Side-chain substitutions in a minibinder against adenylyl-sulfate kinase

The starting design was a helical minibinder of 71 residues, modelled against a surface of loops and short helical stretches on adenylyl-sulfate kinase from Bacteroides fragilis. All structures and binding effects described here were computed, and none was measured.

Target sequence: MEENNNIYPIFDRMLTRQDKEELLKQRGVMIWFTGLSGSGKSTIAIALERELHKRGLLCRILDGDNIRTGINNNLGFSETDRVENIRRIAEVSKLFIDTGIITIAAFISPNNDIREMAARIVGPDDFLEIFVSTPLAECEKRDVKGLYAKARRGEIKNFTGISAPFEAPEHPALSLDTSVLSLEESVNRLLEIVLPRVSRHE

Starting binder sequence: MLKEELLDPDSPRFQFYAKQAVKEGEKHPDMTLEQILDEMQYNFFNRESEISHKRYDLLYDYLIKNGLMKQ

Predicted structure:
Amino acid sequence: MEENNNIYPIFDRMLTRQDKEELLKQRGVMIWFTGLSGSGKSTIAIALERELHKRGLLCRILDGDNIRTGINNNLGFSETDRVENIRRIAEVSKLFIDTGIITIAAFISPNNDIREMAARIVGPDDFLEIFVSTPLAECEKRDVKGLYAKARRGEIKNFTGISAPFEAPEHPALSLDTSVLSLEESVNRLLEIVLPRVSRHE
Amino acid sequence: MLKEELLDPDSPRFQFYAKQAVKEGEKHPDMTLEQILDEMQYNFFNRESEISHKRYDLLYDYLIKNGLMKQ
């Protein structure tokens, strides 16, 4: 016997996040990397995306080139614009997560207030903060783009870790120090926390 | 490929960054072209480090050669 307790006009009810996650056979989440320039954030994020894809999981890196050439194409270098850039990224991430997509961002996001803002927008239960804790000395030794040398000479202003502070997260979901972890080790630790979170339970 | 698009002066993405550099130069008349491109590299391109030097050099040369910015 079936009682029809769903007597709503169909057009009054949009499909839910659960409906979309059931369709995709996965759960949406925000994977938010933070850390110094040169810490390995982007390398780890790309490797994680590839591993999730191999496992049939739909994910999306929010790439700086795509964001800055599209939705944030009117933002520059000011502190107000840096905050607004992160706010818009968090809002876009929320839409992807509500669609069941695993969303990955690897921006410096140097202070607790800006990361807390992103977490509030996304939703705390959907926000996995990953701290790439590689020490400043190692990031500076790598100096992949030559930017640390320029920052030390005062040629780049407000450079995080040199002339502007970096506030380490107090309670990250995971910390990864790339001075002691290989890329493979870093990704394996990520998969240990991400796969249970994004897999659907029967 | 994203790499090819970022390094091709005829591409929309390359042209966007060229226009962005001009716009930032107008906002910051006290900055050299090198300083503007350094800020763009730091603030916009953290993910794309493997092509950053090539894109930087191509943007620099493009902007100077086309008379869009001064050194």

Helix 3 of the binder supplied much of the interface. Its E39, M40, N43 and F44 gathered around target F77, while its Y42 lay against target I108 and F159 and hydrogen-bonded to T160. Binder E39 also formed a salt bridge with target R82 and a hydrogen bond to the K157 backbone, and binder E34 and D38 paired with target K150. From helix 2, R13, F16 and Y17 met the target segment from D65 to N73. From helix 4, H53 touched target K145 and R55 paired with target D65.

Each variant was made from, and compared with, the parent sequence, meaning the best design up to that point.

1. Changing E to F at position 24 and I to M at position 36 was predicted to impair binding. Binder E24 had rested against target F77, which binder I36 only grazed. The variant could not be placed reliably, so it remained unclear why greater hydrophobicity near that ring did not help. Neither substitution was kept.

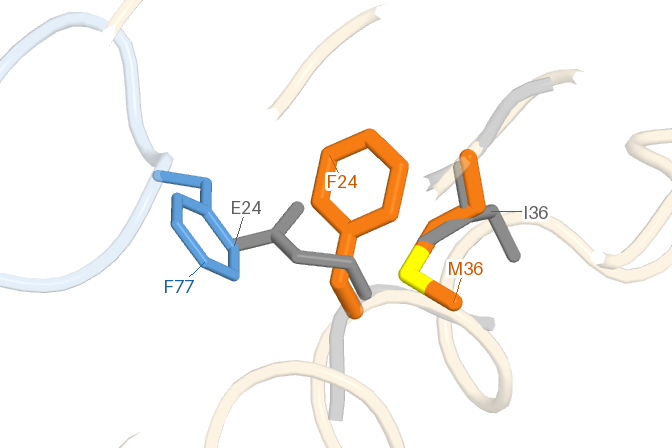
E to F at position 24 and I to M at position 36 near target F77, with the old binder laid onto the new pose, old side chains gray, new ones orange and target residues blue. Here and below, any dashes link polar atoms that lie close in one sampled model; the text goes by what most predictions agree on, which may be fewer bonds.

2. With F to W at position 44, the prediction was essentially unchanged, and the parent sequence stayed. The phenylalanine had packed against target R68 and F77. A larger aromatic ring might serve the same purpose, but its placement was too uncertain to tell.

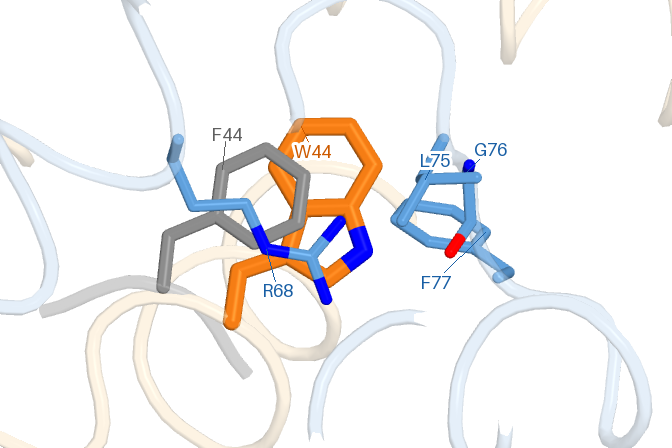
F to W at position 44, beside target R68, L75, G76 and F77.

3. A variant combining E to M at position 39 with E to D at position 48 came out behind in the prediction and was dropped. Binder E48 had made no consistent contact, whereas binder E39 had bonded to target R82 and the K157 backbone. A methionine side chain offers neither polar interaction, which may explain the result, although there was no dependable model and the substitutions were not separated.

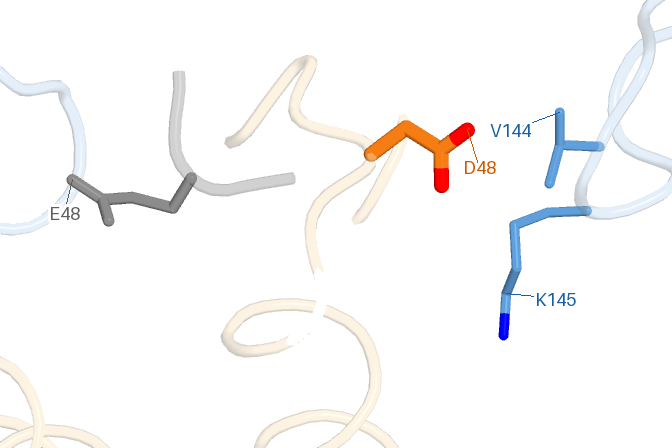
E to D at position 48 near target V144 and K145, with the old binder laid onto the new pose.

4. E to G at position 39, together with Y to E at position 42, was predicted to impair binding, and both were discarded. Glycine removed the side chain that had reached target F77 and K157, and it tends to destabilize helices. Glutamate put a charge in place of the ring that had met target I108 and F159. Either could have been costly, but the new arrangement was unresolved.

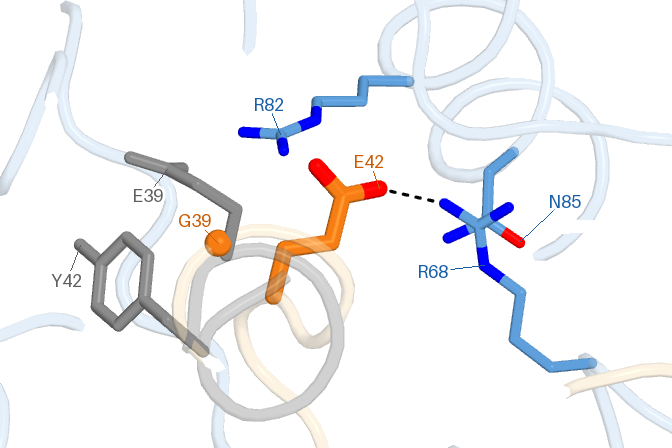
E to G at position 39 and Y to E at position 42, with target R68, R82 and N85 and the old binder laid onto the new pose.

5. Pairing E to M at position 39 with H to E at position 53 left the variant behind in the prediction, so the parent sequence stood. Binder H53 had leaned on target K145, but no trustworthy pose showed whether glutamate could pair with that lysine. As in variant 3, the loss of a polar group at position 39 was a plausible but unproven cause.

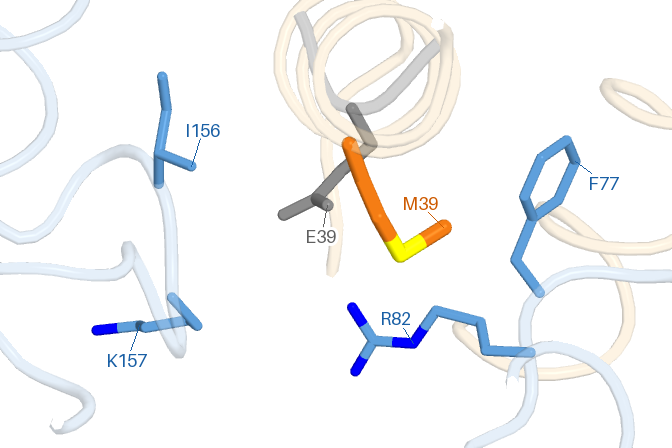
E to M at position 39, among target F77, R82, I156 and K157.

6. F to Y at position 16 and E to Y at position 48 together came out about level in the prediction and were not retained. Binder F16 had covered target R68, T69 and N73, and binder E48 had lacked a stable partner. Preserving a ring at the first site and altering an unengaged residue may have cost little, though the new contacts could not be established.

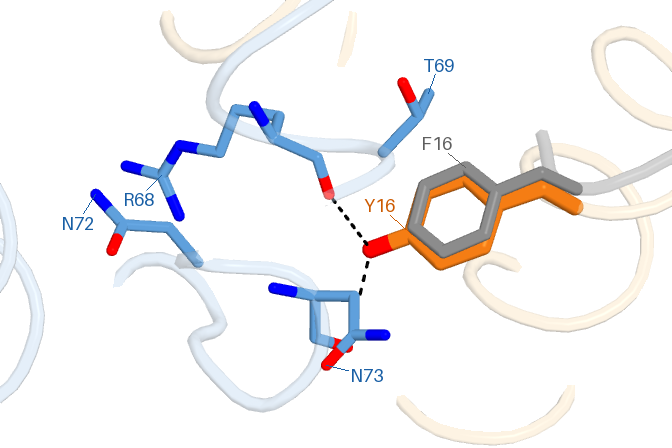
F to Y at position 16, beside target R68, T69, N72 and N73.

7. The variant with Y to W at position 17 and R to E at position 47 came out ahead in the prediction and became the parent sequence. Tryptophan preserved the hydrogen bond to target D65 and the contact with T69, and its broader ring lay against target R68. Binder R47 had held no steady contact, but E47 hydrogen-bonded to target S37 and the G38 backbone. These belong to the kinase's phosphate-binding loop, whose backbone amides suit a negative charge. Either substitution could account for the gain, which came despite the loss of the salt bridge between binder E39 and target R82.

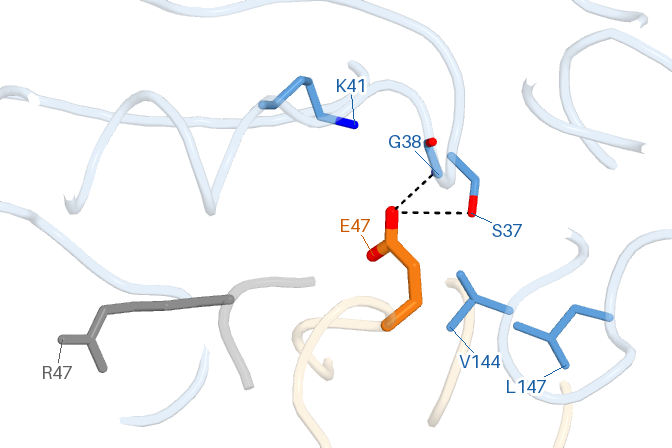
R to E at position 47 near target S37, G38, K41, V144 and L147, with the old binder laid onto the new pose.

8. Substituting H to F at position 28 and E to N at position 48 made little difference to predicted binding, and neither was carried forward. Both rings at position 28 touched target F77. In the parent sequence, binder E48 now hydrogen-bonded to the backbone of target G40, S42 and T43, whereas asparagine turned to target V144 and K145. Its bond to the K145 backbone, and a restored salt bridge from binder E39 to target R82, may have offset the lost loop contacts.

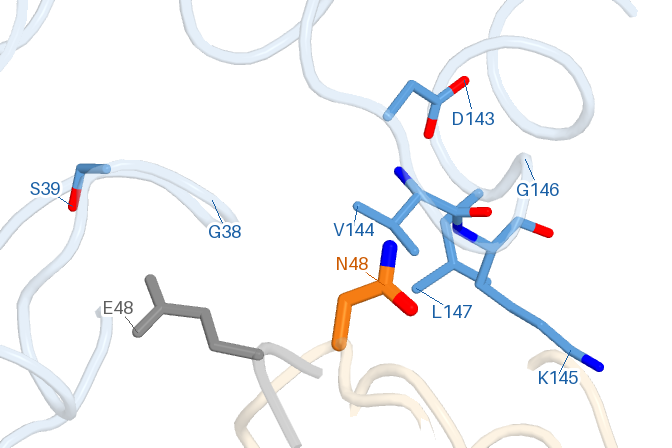
E to N at position 48, with target G38, S39 and D143 through L147.

9. On its own, M to W at position 40 was predicted to impair binding, so methionine stayed. It had only brushed target F77 in the parent sequence. The rigid indole may have been too bulky there, but the modelled complex was too uncertain to confirm crowding.

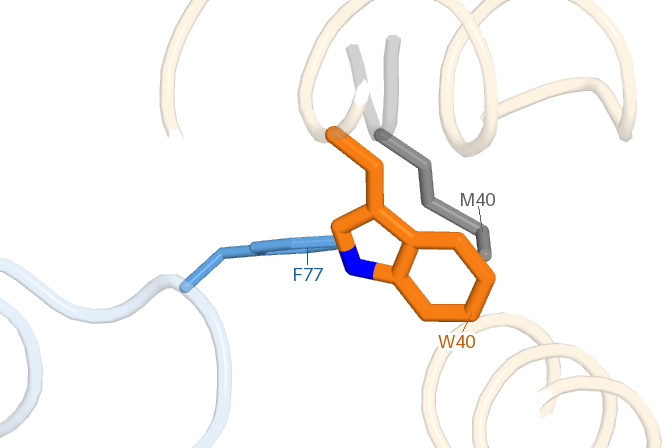
M to W at position 40, next to target F77.

10. The single substitution Y to E at position 56 was predicted to improve binding and entered the parent sequence. Tyrosine had lain against target K145, while glutamate found no lasting partner. Elsewhere, binder F45 gained contact with target D65, and binder D57 lost its salt bridge to target K145. These contacts did not readily explain the improvement.

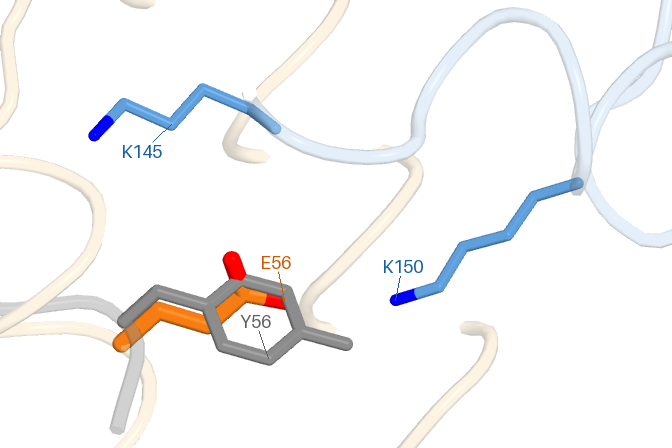
Y to E at position 56, with target K145 and K150.

11. With E to Y at position 47, the variant came out far behind in the prediction and was set aside. Glutamate had formed a salt bridge with target K41 and a hydrogen bond to the G38 backbone. Tyrosine packed against target S37, G38 and L147 and bonded instead to D143 and the V144 backbone. This isolated change suggested that a carboxylate suited the loop much better than a large neutral ring, even one with contacts of its own.

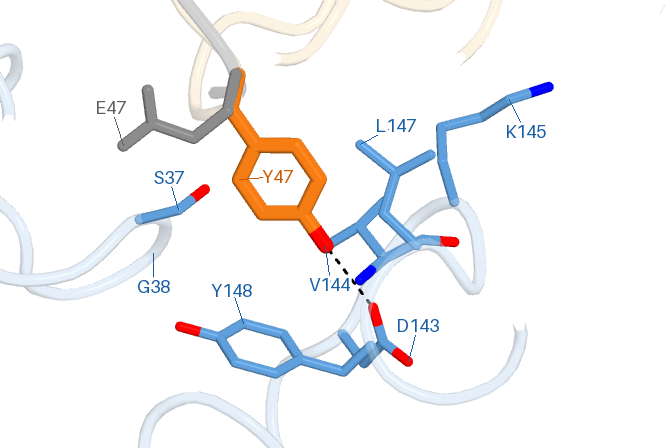
E to Y at position 47, among target S37, G38, D143, V144 and L147.

12. Together, E to Q at position 39 and N to H at position 43 were predicted to impair binding, leaving the parent sequence unchanged. Glutamine preserved the contacts with target F77 and I156 and the bond to the K157 backbone. Histidine exchanged asparagine's hydrogen bond to target R82 for packing against it and a bond to the K157 backbone. Position 43 thus changed more, and its ring may have fitted less well, but it was not tested alone.

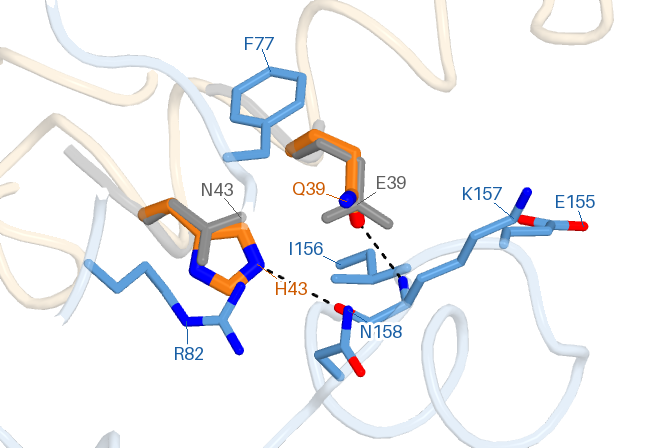
E to Q at position 39 and N to H at position 43, near target F77, R82, I156 and K157.

13. Q to R at position 20 with E to Q at position 39 came out ahead in the prediction, and both joined the parent sequence. Binder Q20 had scarcely reached target N73 and L75. The longer arginine hydrogen-bonded to the backbone of both, despite the nearby positive charge of target R68. Binder Q39 made the same contacts as in variant 12, so its partner substitution probably made the difference between the two outcomes, while its own contribution remained unknown.

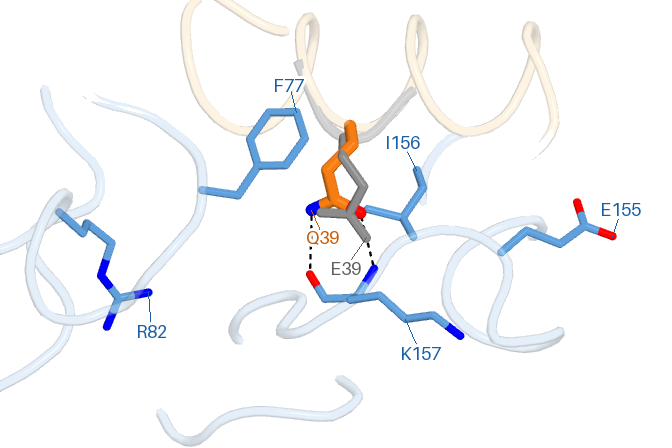
E to Q at position 39, with target F77, R82, E155, I156 and K157.

14. Combining E to V at position 24 with Q to E at position 39 was predicted to impair binding severely, and the variant was dropped. Both original residues had touched target F77, and no reliable pose emerged for their replacements. Earlier parent sequences had tolerated E39, which cast suspicion on valine, a short, branched residue poorly suited to helices. The pair did not isolate that effect.

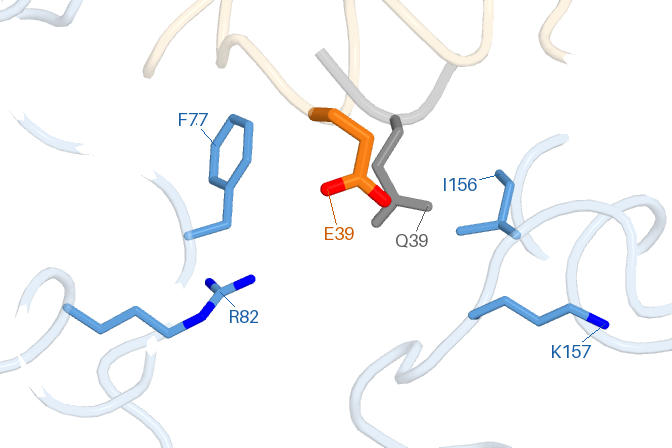
Q to E at position 39, beside target F77, R82, I156 and K157.

15. W to A at position 17 and Y to T at position 42 put the variant far behind in the prediction, and neither was adopted. Alanine lost tryptophan's contacts with target D65, R68 and T69. Threonine still touched target I156 and F159 but no longer reached I108 or bonded to T160. The binder also shifted on the target, suggesting that one or both rings had helped to anchor it.

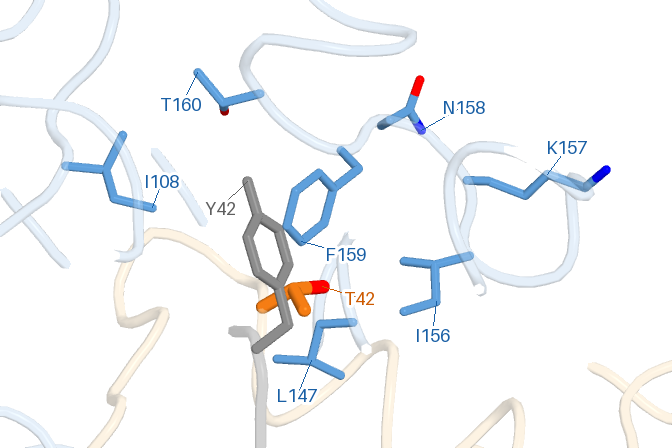
Y to T at position 42, among target I108, I156, F159 and T160.

The best design was variant 13, which carried Y to W at position 17, Q to R at position 20, E to Q at position 39, R to E at position 47 and Y to E at position 56. It came out far ahead of the starting design in the prediction, with an interface modelled at moderate confidence.

Final binder sequence: MLKEELLDPDSPRFQFWAKRAVKEGEKHPDMTLEQILDQMQYNFFNEESEISHKREDLLYDYLIKNGLMKQ

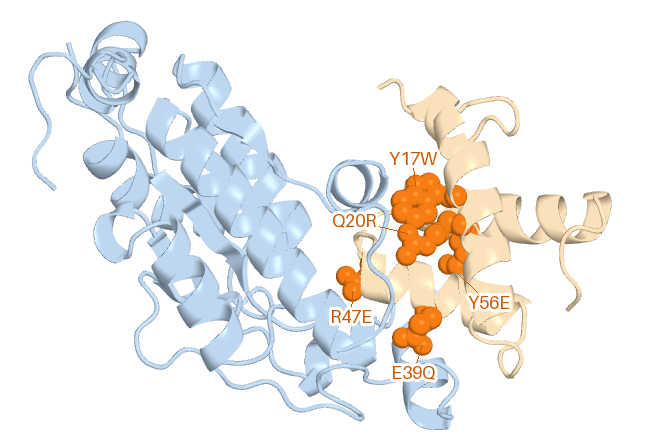
The whole final complex, with the target pale blue, the binder pale orange and the side chains that differ from the start as orange spheres.

For this target, the predictions favored aromatic side chains able to hydrogen-bond at binder positions 17 and 42, with tryptophan against target D65, R68 and T69 and tyrosine against target I108, F159 and T160. Target F77 was enclosed by binder E24, H28, Q39, M40, N43 and F44, and alternative rings were tolerated at positions 28 and 44. Salt bridges from binder R13 and R55 to target D65, and from binder E34 and D38 to target K150, supported the modelled interface but were never varied.

The predictions also favored polar groups facing the target's loops: arginine at position 20, glutamine or glutamate at 39, and especially glutamate at 47, although its polar contacts varied and only packing remained in the final model. Glutamate was preferred to tyrosine at 56 without an evident structural reason. The clearest things to avoid were tyrosine at 47 and tryptophan at 40. Paired substitutions argued, less directly, against hydrophobic residues at 24, methionine or glycine at 39, histidine at 43 and removal of the rings at 17 and 42.